User: The target is a bacterial thioesterase domain-containing protein.

Target sequence: MESTKDYRQLPNSSDHYCFGCSPLNPSGLQMNFFADQNTVISNVTIPDHLCGWSNIAHGGVLTTILDEIMSWAALHFIKRITMTRSMNIEFIKPVYIRNPLKAEGKVLEITGKHDAVMEGILYNDKGVACAKSTARFAIFSPKVAKRFGIADDNSLNFFANVFGIK

Starting minibinder: DPLLSGAWSFQVRHAARQLGMDLVEIPEDNNDRVKQARLRKRLPDGESLIQDIKVERLKNPDGKSASLNIEFRFSPEKN

Predicted starting complex, target first:
Amino acid sequence: MESTKDYRQLPNSSDHYCFGCSPLNPSGLQMNFFADQNTVISNVTIPDHLCGWSNIAHGGVLTTILDEIMSWAALHFIKRITMTRSMNIEFIKPVYIRNPLKAEGKVLEITGKHDAVMEGILYNDKGVACAKSTARFAIFSPKVAKRFGIADDNSLNFFANVFGIK
Amino acid sequence: DPLLSGAWSFQVRHAARQLGMDLVEIPEDNNDRVKQARLRKRLPDGESLIQDIKVERLKNPDGKSASLNIEFRFSPEKN
Repeated sequence: MESTKDYRQLPNSSDHYCFGCSPLNPSGLQMNFFADQNTVISNVTIPDHLCGWSNIAHGGVLTTILDEIMSWAALHFIKRITMTRSMNIEFIKPVYIRNPLKAEGKVLEITGKHDAVMEGILYNDKGVACAKSTARFAIFSPKVAKRFGIADDNSLNFFANVFGIK
Repeated sequence: DPLLSGAWSFQVRHAARQLGMDLVEIPEDNNDRVKQARLRKRLPDGESLIQDIKVERLKNPDGKSASLNIEFRFSPEKN
């Protein structure tokens, strides 16, 4: 584990049932997020009920971890509402349930007023990359996001409180 | 294909539970490389938001690892 003294924990809200991040969803991952100047990280362990084949983690769970870490990084660093447009995920090594993982997300490029490229990498407890993703994210104002039904008042309050997005 | 089907079903469930969307169509041309879904969320103004999910299994050059490409296309639906 690299030094964590330069990381700060990002706030989370307890009034939602998000699969990846909600502390209230017992069926979810309950991820907590920390940030430094260009990276968001989360330490996560996949529970038994989310396994795919035998004790190997379900690929859909890995995809969700990567989407979640990239989404938090996008919201935190870009300070605008974002939504995943596409993801490429490479599954490099098996990921086992109950083993500690480190997810990392960062902005690779803001490609225009409305688009960004994000990167997510999942490491096992030996520091080895087990899955990685590059993704395109759409960027919206809160007004546009609400008009298209991408965000509602609860999620806009969450984004304002957690990320300072107006 | 368990990787493709698992990721697809997980993304459909995520849209249903986290985004409040209803699955309205599974195209019949799904196969071992591509699975798709159409979901819909009714909005208070009487319009609907459509999400089309496409999950595609890709072959990596090394032949040993697997890749997925996932697209989320959002569009309005006119009634």

All structures and binding outcomes here are computed predictions, with no assay behind them.

What do the binder replacements L58Y, S67A and L68F do?

Reply: Together they are predicted to weaken binding greatly. Binder loop position 58 still grazes target N88, and position 67 in strand 4 still grazes target I89 and E90. Binder F68 keeps the leucine's backbone hydrogen bond to target I89 and its packing against F91. These contacts do not explain the loss, and the starting design remains the baseline.

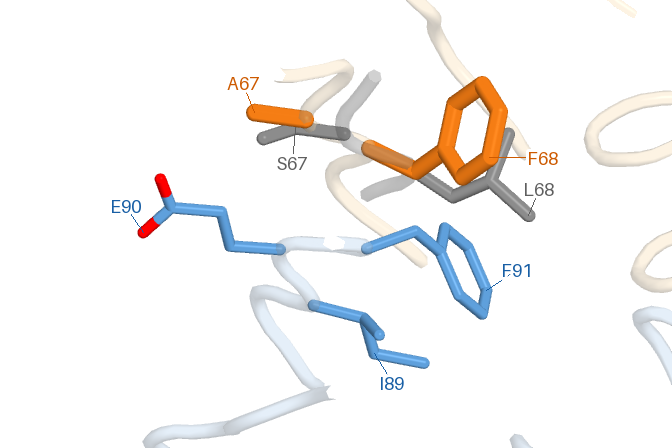
Binder L68F and S67A near target I89, E90 and F91, with old side chains gray, new ones orange and target residues blue. Throughout, dashed lines are the polar contacts of just the one model drawn; the description keeps to bonds found in a majority of the models.

User: What about L3A with S65G?

Reply: The score is about level, so neither is kept. In binder helix 1, alanine reaches target F91 as leucine does. The loop glycine gives up the serine's hydrogen bond to target E90, while binder L68 gains a backbone hydrogen bond to target N88, which may compensate.

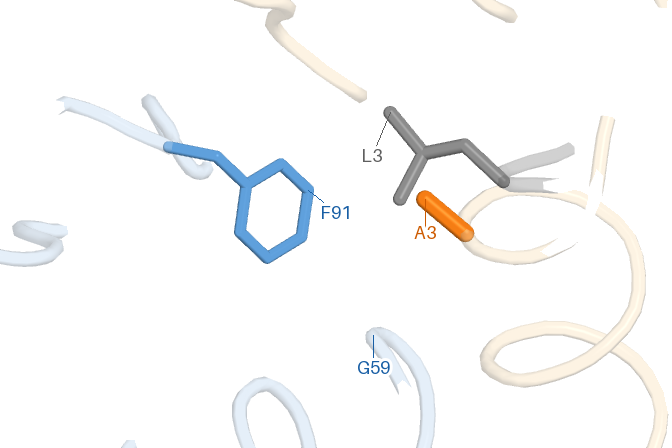
Binder L3A beside target G59 and F91.

User: And L3I with Q18R?

Reply: Predicted binding is essentially unchanged, and the baseline stays. Binder I3 still rests against target F91. Farther along helix 1, Q18 packs against target C18 and hydrogen-bonds to the backbone of Y17 and C18. Arginine trades these for a salt bridge with target E68, apparently an even exchange.

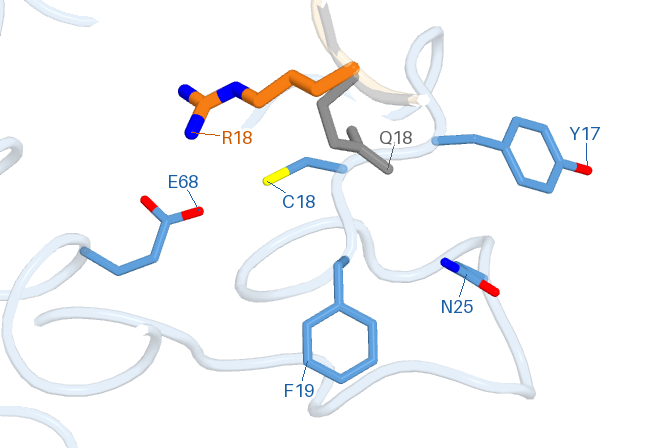
Binder Q18R with target Y17, C18 and E68.

User: How does F10M with E56Q fare?

Reply: It is a far poorer predicted binder and is dropped. In the baseline, F10 of helix 1 lies against target F19, H58, G60 and V61, while binder E56 in strand 3 has no lasting target contact. The variant cannot be placed reliably, so contacts cannot show which replacement is responsible.

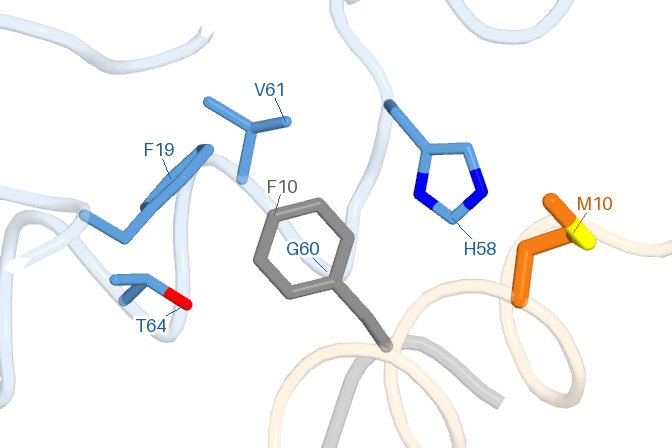
Binder F10M, overlaid on the earlier design's pose, near target F19, H58, G60 and V61.

User: What happens with F10A, Q18R and A66H?

Reply: This set is far inferior by the score. The binder shifts, and its A10 makes no stable contact, plausibly being too short for the patch that phenylalanine covers. Binder R18 leaves target Y17 and C18 for N161. In strand 4, H66 retains the backbone bond to target F91, and binder N69 gains a hydrogen bond to target N88. None of the three is kept.

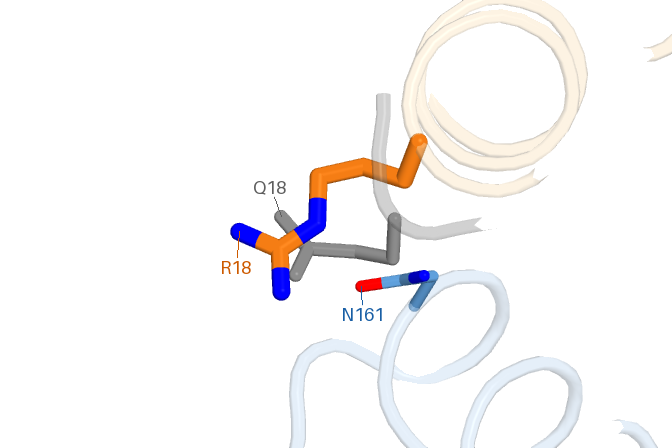
Binder Q18R near target N161, with the old binder overlaid on the new pose.

User: And F10M alone?

Reply: It is predicted to strengthen binding and becomes the baseline. Methionine packs against target F19 and G60, without the ring's contacts to H58 and V61, and binder F72 gains packing against target M87. A flexible hydrophobic side chain may let helix and strand settle together more easily. The earlier paired loss therefore seems to stem from E56Q or from the combination.

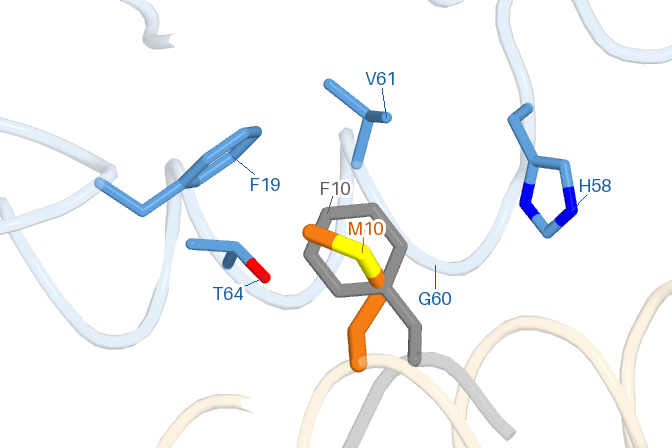
Binder F10M among target F19, H58, G60 and V61.

User: What do L49I, L68Y and E71D do?

Reply: They make a much poorer predicted binder and are discarded. I49 in binder strand 3 now packs against target F148, which leucine only brushes. Binder Y68 keeps its contacts with target I89 and F91, and position 71 stays marginal. However, binder L3 loses target G59 and binder I70 loses its packing against target I89, possibly because the tyrosine crowds its neighbours.

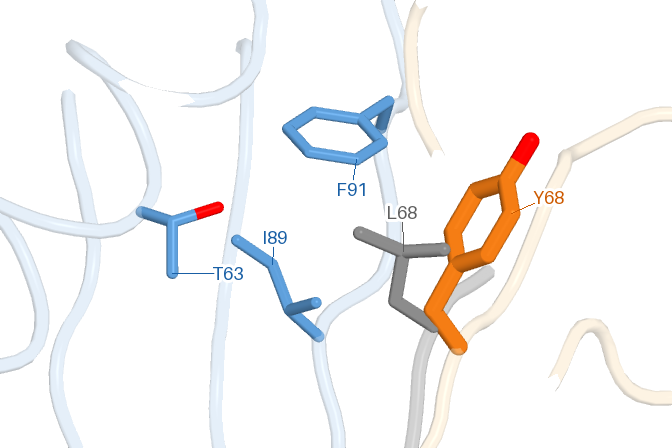
Binder L68Y near target T63, I89 and F91.

User: How about L19M with L68W?

Reply: The pair is inferior by the score, so the baseline holds. M19 in binder helix 1 turns a faint touch on target I150 into packing against M83 and I150. Binder W68 adds target G59 to its contacts, but binder L3 loses both G59 and F91, suggesting that the large ring displaces it. Binder Q18 also stops packing against target C18.

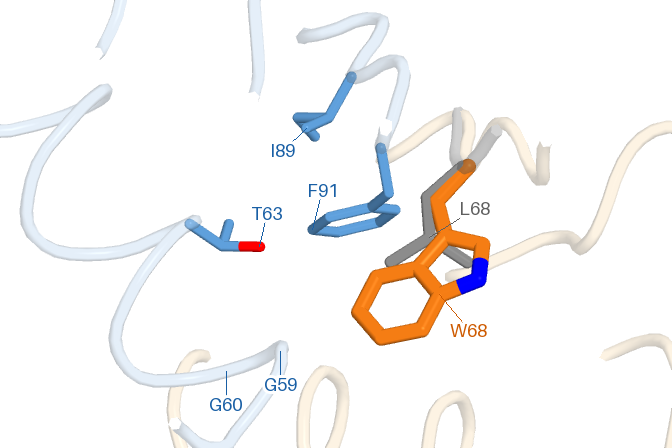
Binder L68W with target G59, I89 and F91.

User: What comes of L58E, L68I and I70V?

Reply: They are predicted to weaken binding sharply and are not kept. Baseline L68 and I70 pair with the target's backbone at I89 and M87, while their side chains cover F91 and I89. Reshaping both could spoil that fit, but the variant's placement is too uncertain to tell.

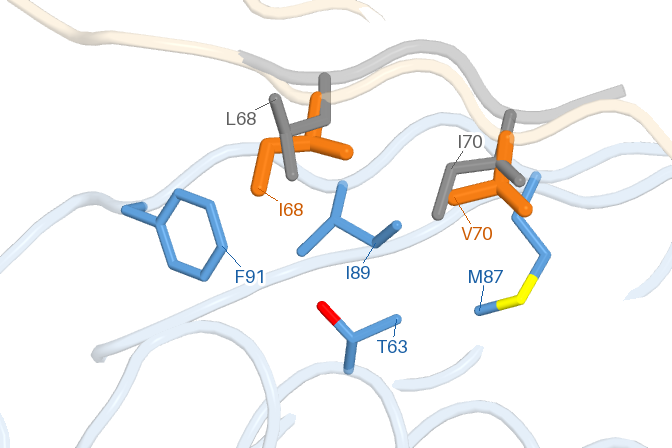
Binder L68I and I70V with target M87, I89 and F91.

User: And A7M with F72L?

Reply: This is a poorer predicted binder, so it is set aside. M7 in binder helix 1 packs against target T63, which alanine hardly reaches. In strand 4, L72 keeps target T84 and the backbone bond to R85 but loses the ring's packing against R85 and M87. Binder Q18 loses its packing against target C18 too. These losses may outweigh new contacts elsewhere with target E90, R147 and F148.

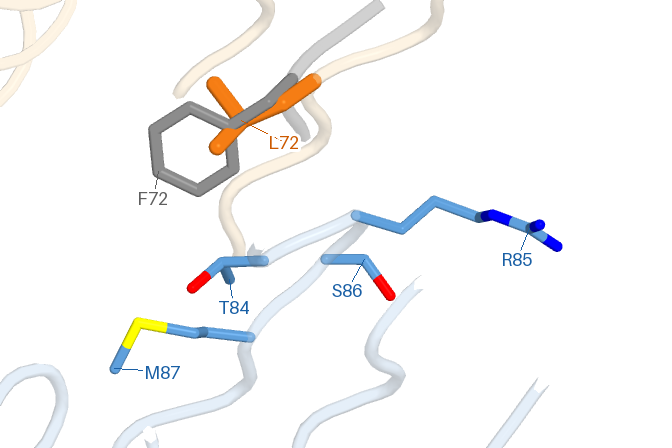
Binder F72L beside target T84, R85, S86 and M87.

User: What does A7G do by itself?

Reply: By the score it is far inferior, and alanine stays. Binder A7 only skims target G60 and T63, yet with glycine that contact disappears, the binder moves, and its Q18 no longer packs against target C18. Glycine favors helices much less than alanine does, so a less stable helix 1 is a plausible cause.

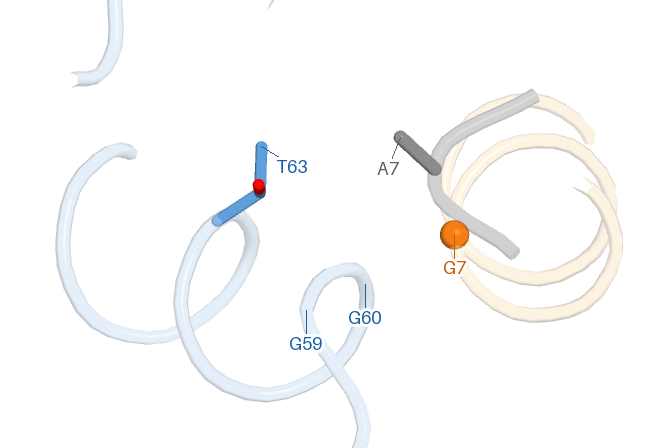
Binder A7G near target G59, G60 and T63.

User: Suppose the step is L3H, A7Q and L68F?

Reply: That combination is predicted to weaken binding and is not adopted. Binder Q7 gains a hydrogen bond to target T63, binder H14 meets target T64, and binder F68 preserves the leucine's contacts. But binder H3 loses the packing against target G59 and F91. Histidine may be too polar there, although this step does not isolate it.

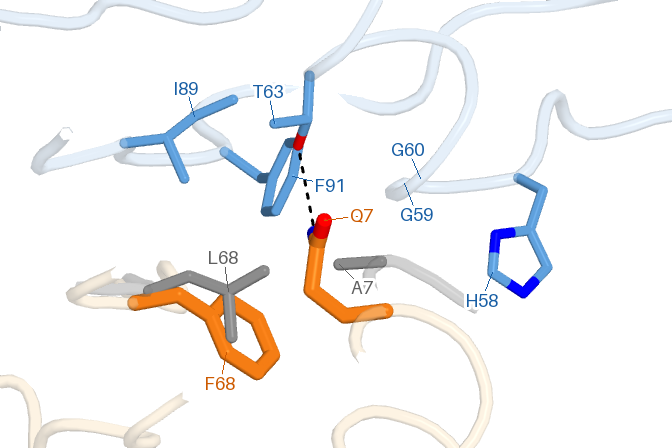
Binder L68F and A7Q with target G59, T63, I89 and F91.

User: What about G6L?

Reply: It yields a poorer predicted binder, so glycine remains. This helix 1 position goes from brushing target H58 and G60 to packing against them, while binder F72 loses target M87. Extra bulk here may wedge the binder away from contacts elsewhere.

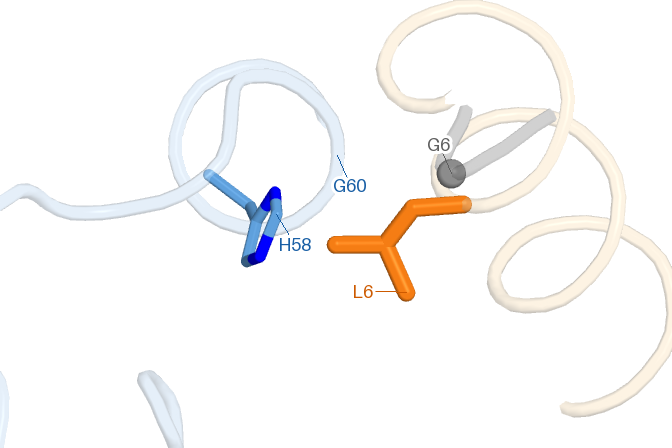
Binder G6L beside target H58 and G60.

User: How do H14R, F74Y and P76L fare?

Reply: They are superior by the score, and all join M10 in the baseline. Binder H14 in helix 1 has no persistent contact, whereas the long, positive arginine lies against target T64 and D67 and forms salt bridges with D67 and E68. In strand 4, Y74 still covers target M83, and L76 reaches target F148 where proline holds nothing. Binder L19 and L43 gain target M83 and F148 respectively, though binder F72 loses target M87. Charge pairing and hydrophobic coverage may both contribute.

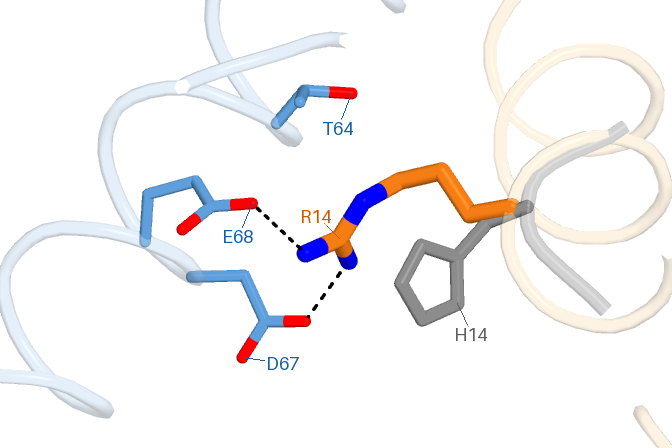
Binder H14R with target T64, D67 and E68.

User: What is the effect of L68A?

Reply: It is predicted to weaken binding severely, so leucine is retained. Alanine keeps the backbone bond to target I89 but no longer packs against F91. The binder shifts, its M10 losing target G60 and its R14 losing packing against target T64 and D67, while new hydrogen bonds form to target G59 and N88. The leucine side chain appears to anchor the whole arrangement.

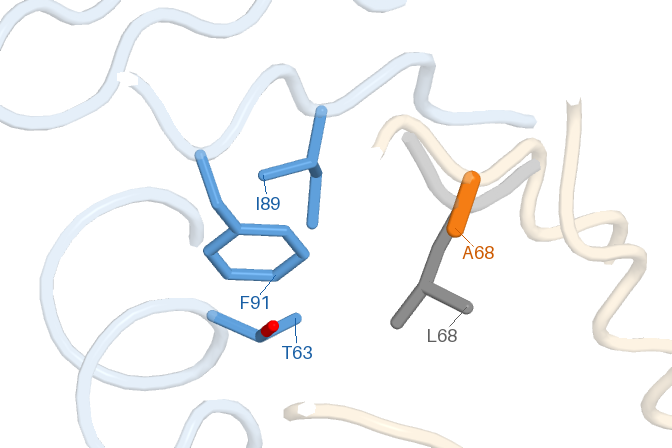
Binder L68A near target T63, I89 and F91.

User: And N69I with E71R?

Reply: The result is a far poorer predicted binder, leaving the baseline as it is. Both strand 4 positions only graze the target's R85 to N88 stretch, before and after. Yet the binder moves: L3, M10 and R14 lose packing against target F91, G60 and T64 respectively, while binder Y74 gains a hydrogen bond to the backbone of target T84. Placing arginine near target R85 might cause repulsion, but the contacts do not establish that.

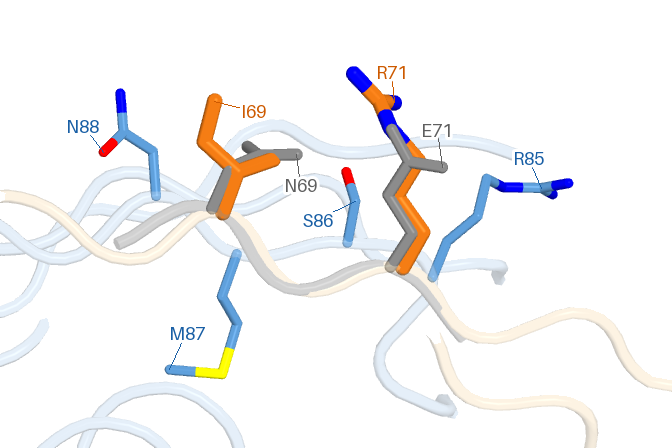
Binder E71R and N69I alongside target R85, S86, M87 and N88.

User: What do P2A and R73L change?

Reply: Predicted binding stays much the same, and neither is carried forward. A2 in binder helix 1 picks up a slight touch on target H58, while position 73 in strand 4 makes no consistent contact in either form. Binder F72 regains target M87, and binder S65 loses its hydrogen bond to target E90.

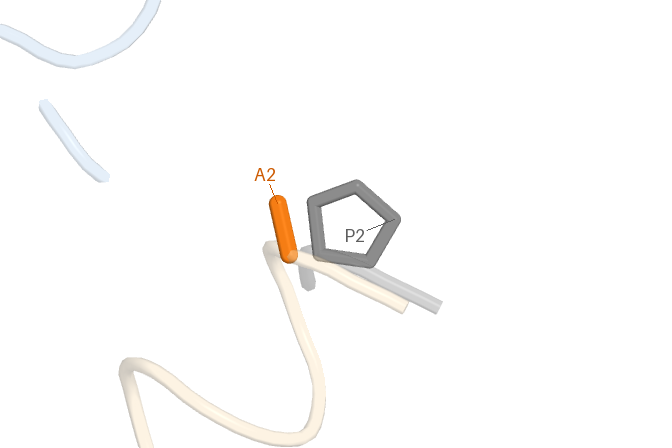
Binder P2A, with no target residue near enough to be drawn.

User: How about A7V with Q11I?

Reply: This pair makes a better predicted binder and becomes the baseline. Both helix 1 positions move from glancing contact to packing, V7 against target G59 and T63, and I11 against T63. Compact hydrophobic groups plausibly suit the glycine surface and the threonine's methyl group, though their contributions cannot be separated. Binder L19 also gains target I150, and binder Y74 hydrogen-bonds to the backbone of target T84.

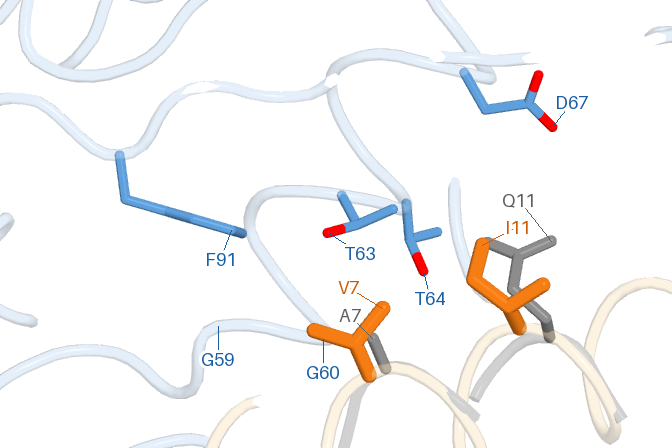
Binder A7V and Q11I facing target G59, T63, T64 and D67.

User: Which design is best overall?

Reply: The current baseline, carrying A7V, F10M, Q11I, H14R, F74Y and P76L. It is a far better predicted binder than the start, and its interface is modelled with confidence.

Final sequence: DPLLSGVWSMIVRRAARQLGMDLVEIPEDNNDRVKQARLRKRLPDGESLIQDIKVERLKNPDGKSASLNIEFRYSLEKN

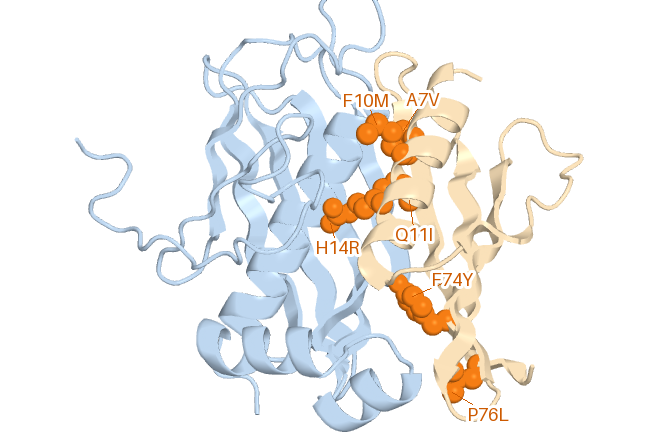
The whole final complex, with the target pale blue, the binder pale orange and side chains that differ from the start as orange spheres.

User: What does this target want from a binder?

Reply: The predictions favor a strand that pairs with the target's strand, through backbone bonds from binder A66, L68, I70 and F72 to target F91, I89, M87 and R85 respectively. Hydrophobic side chains cover that seam. Leucine is preferred at binder 68, where every alternative appears in a poorer design, though only alanine is tested alone. Binder L19 and Y74 cover target M83, while binder L43, L49 and L76 gather around target F148.

On the binder's helix, they favor moderately sized hydrophobic residues: flexible M10 against target F19, H58, G60 and V61 in the final model, and V7 and I11 around target T63. Positive R14 complements target D67 and E68. Among the gains, only F10M is isolated.

The predictions argue against glycine at binder 7, leucine at 6 and shrinking 68 to alanine. Less directly, they disfavor aromatics at 68, leucine at 72, E56Q, and N69I with E71R. Added contacts tend not to pay when the binder's helix or strand loses its existing seat.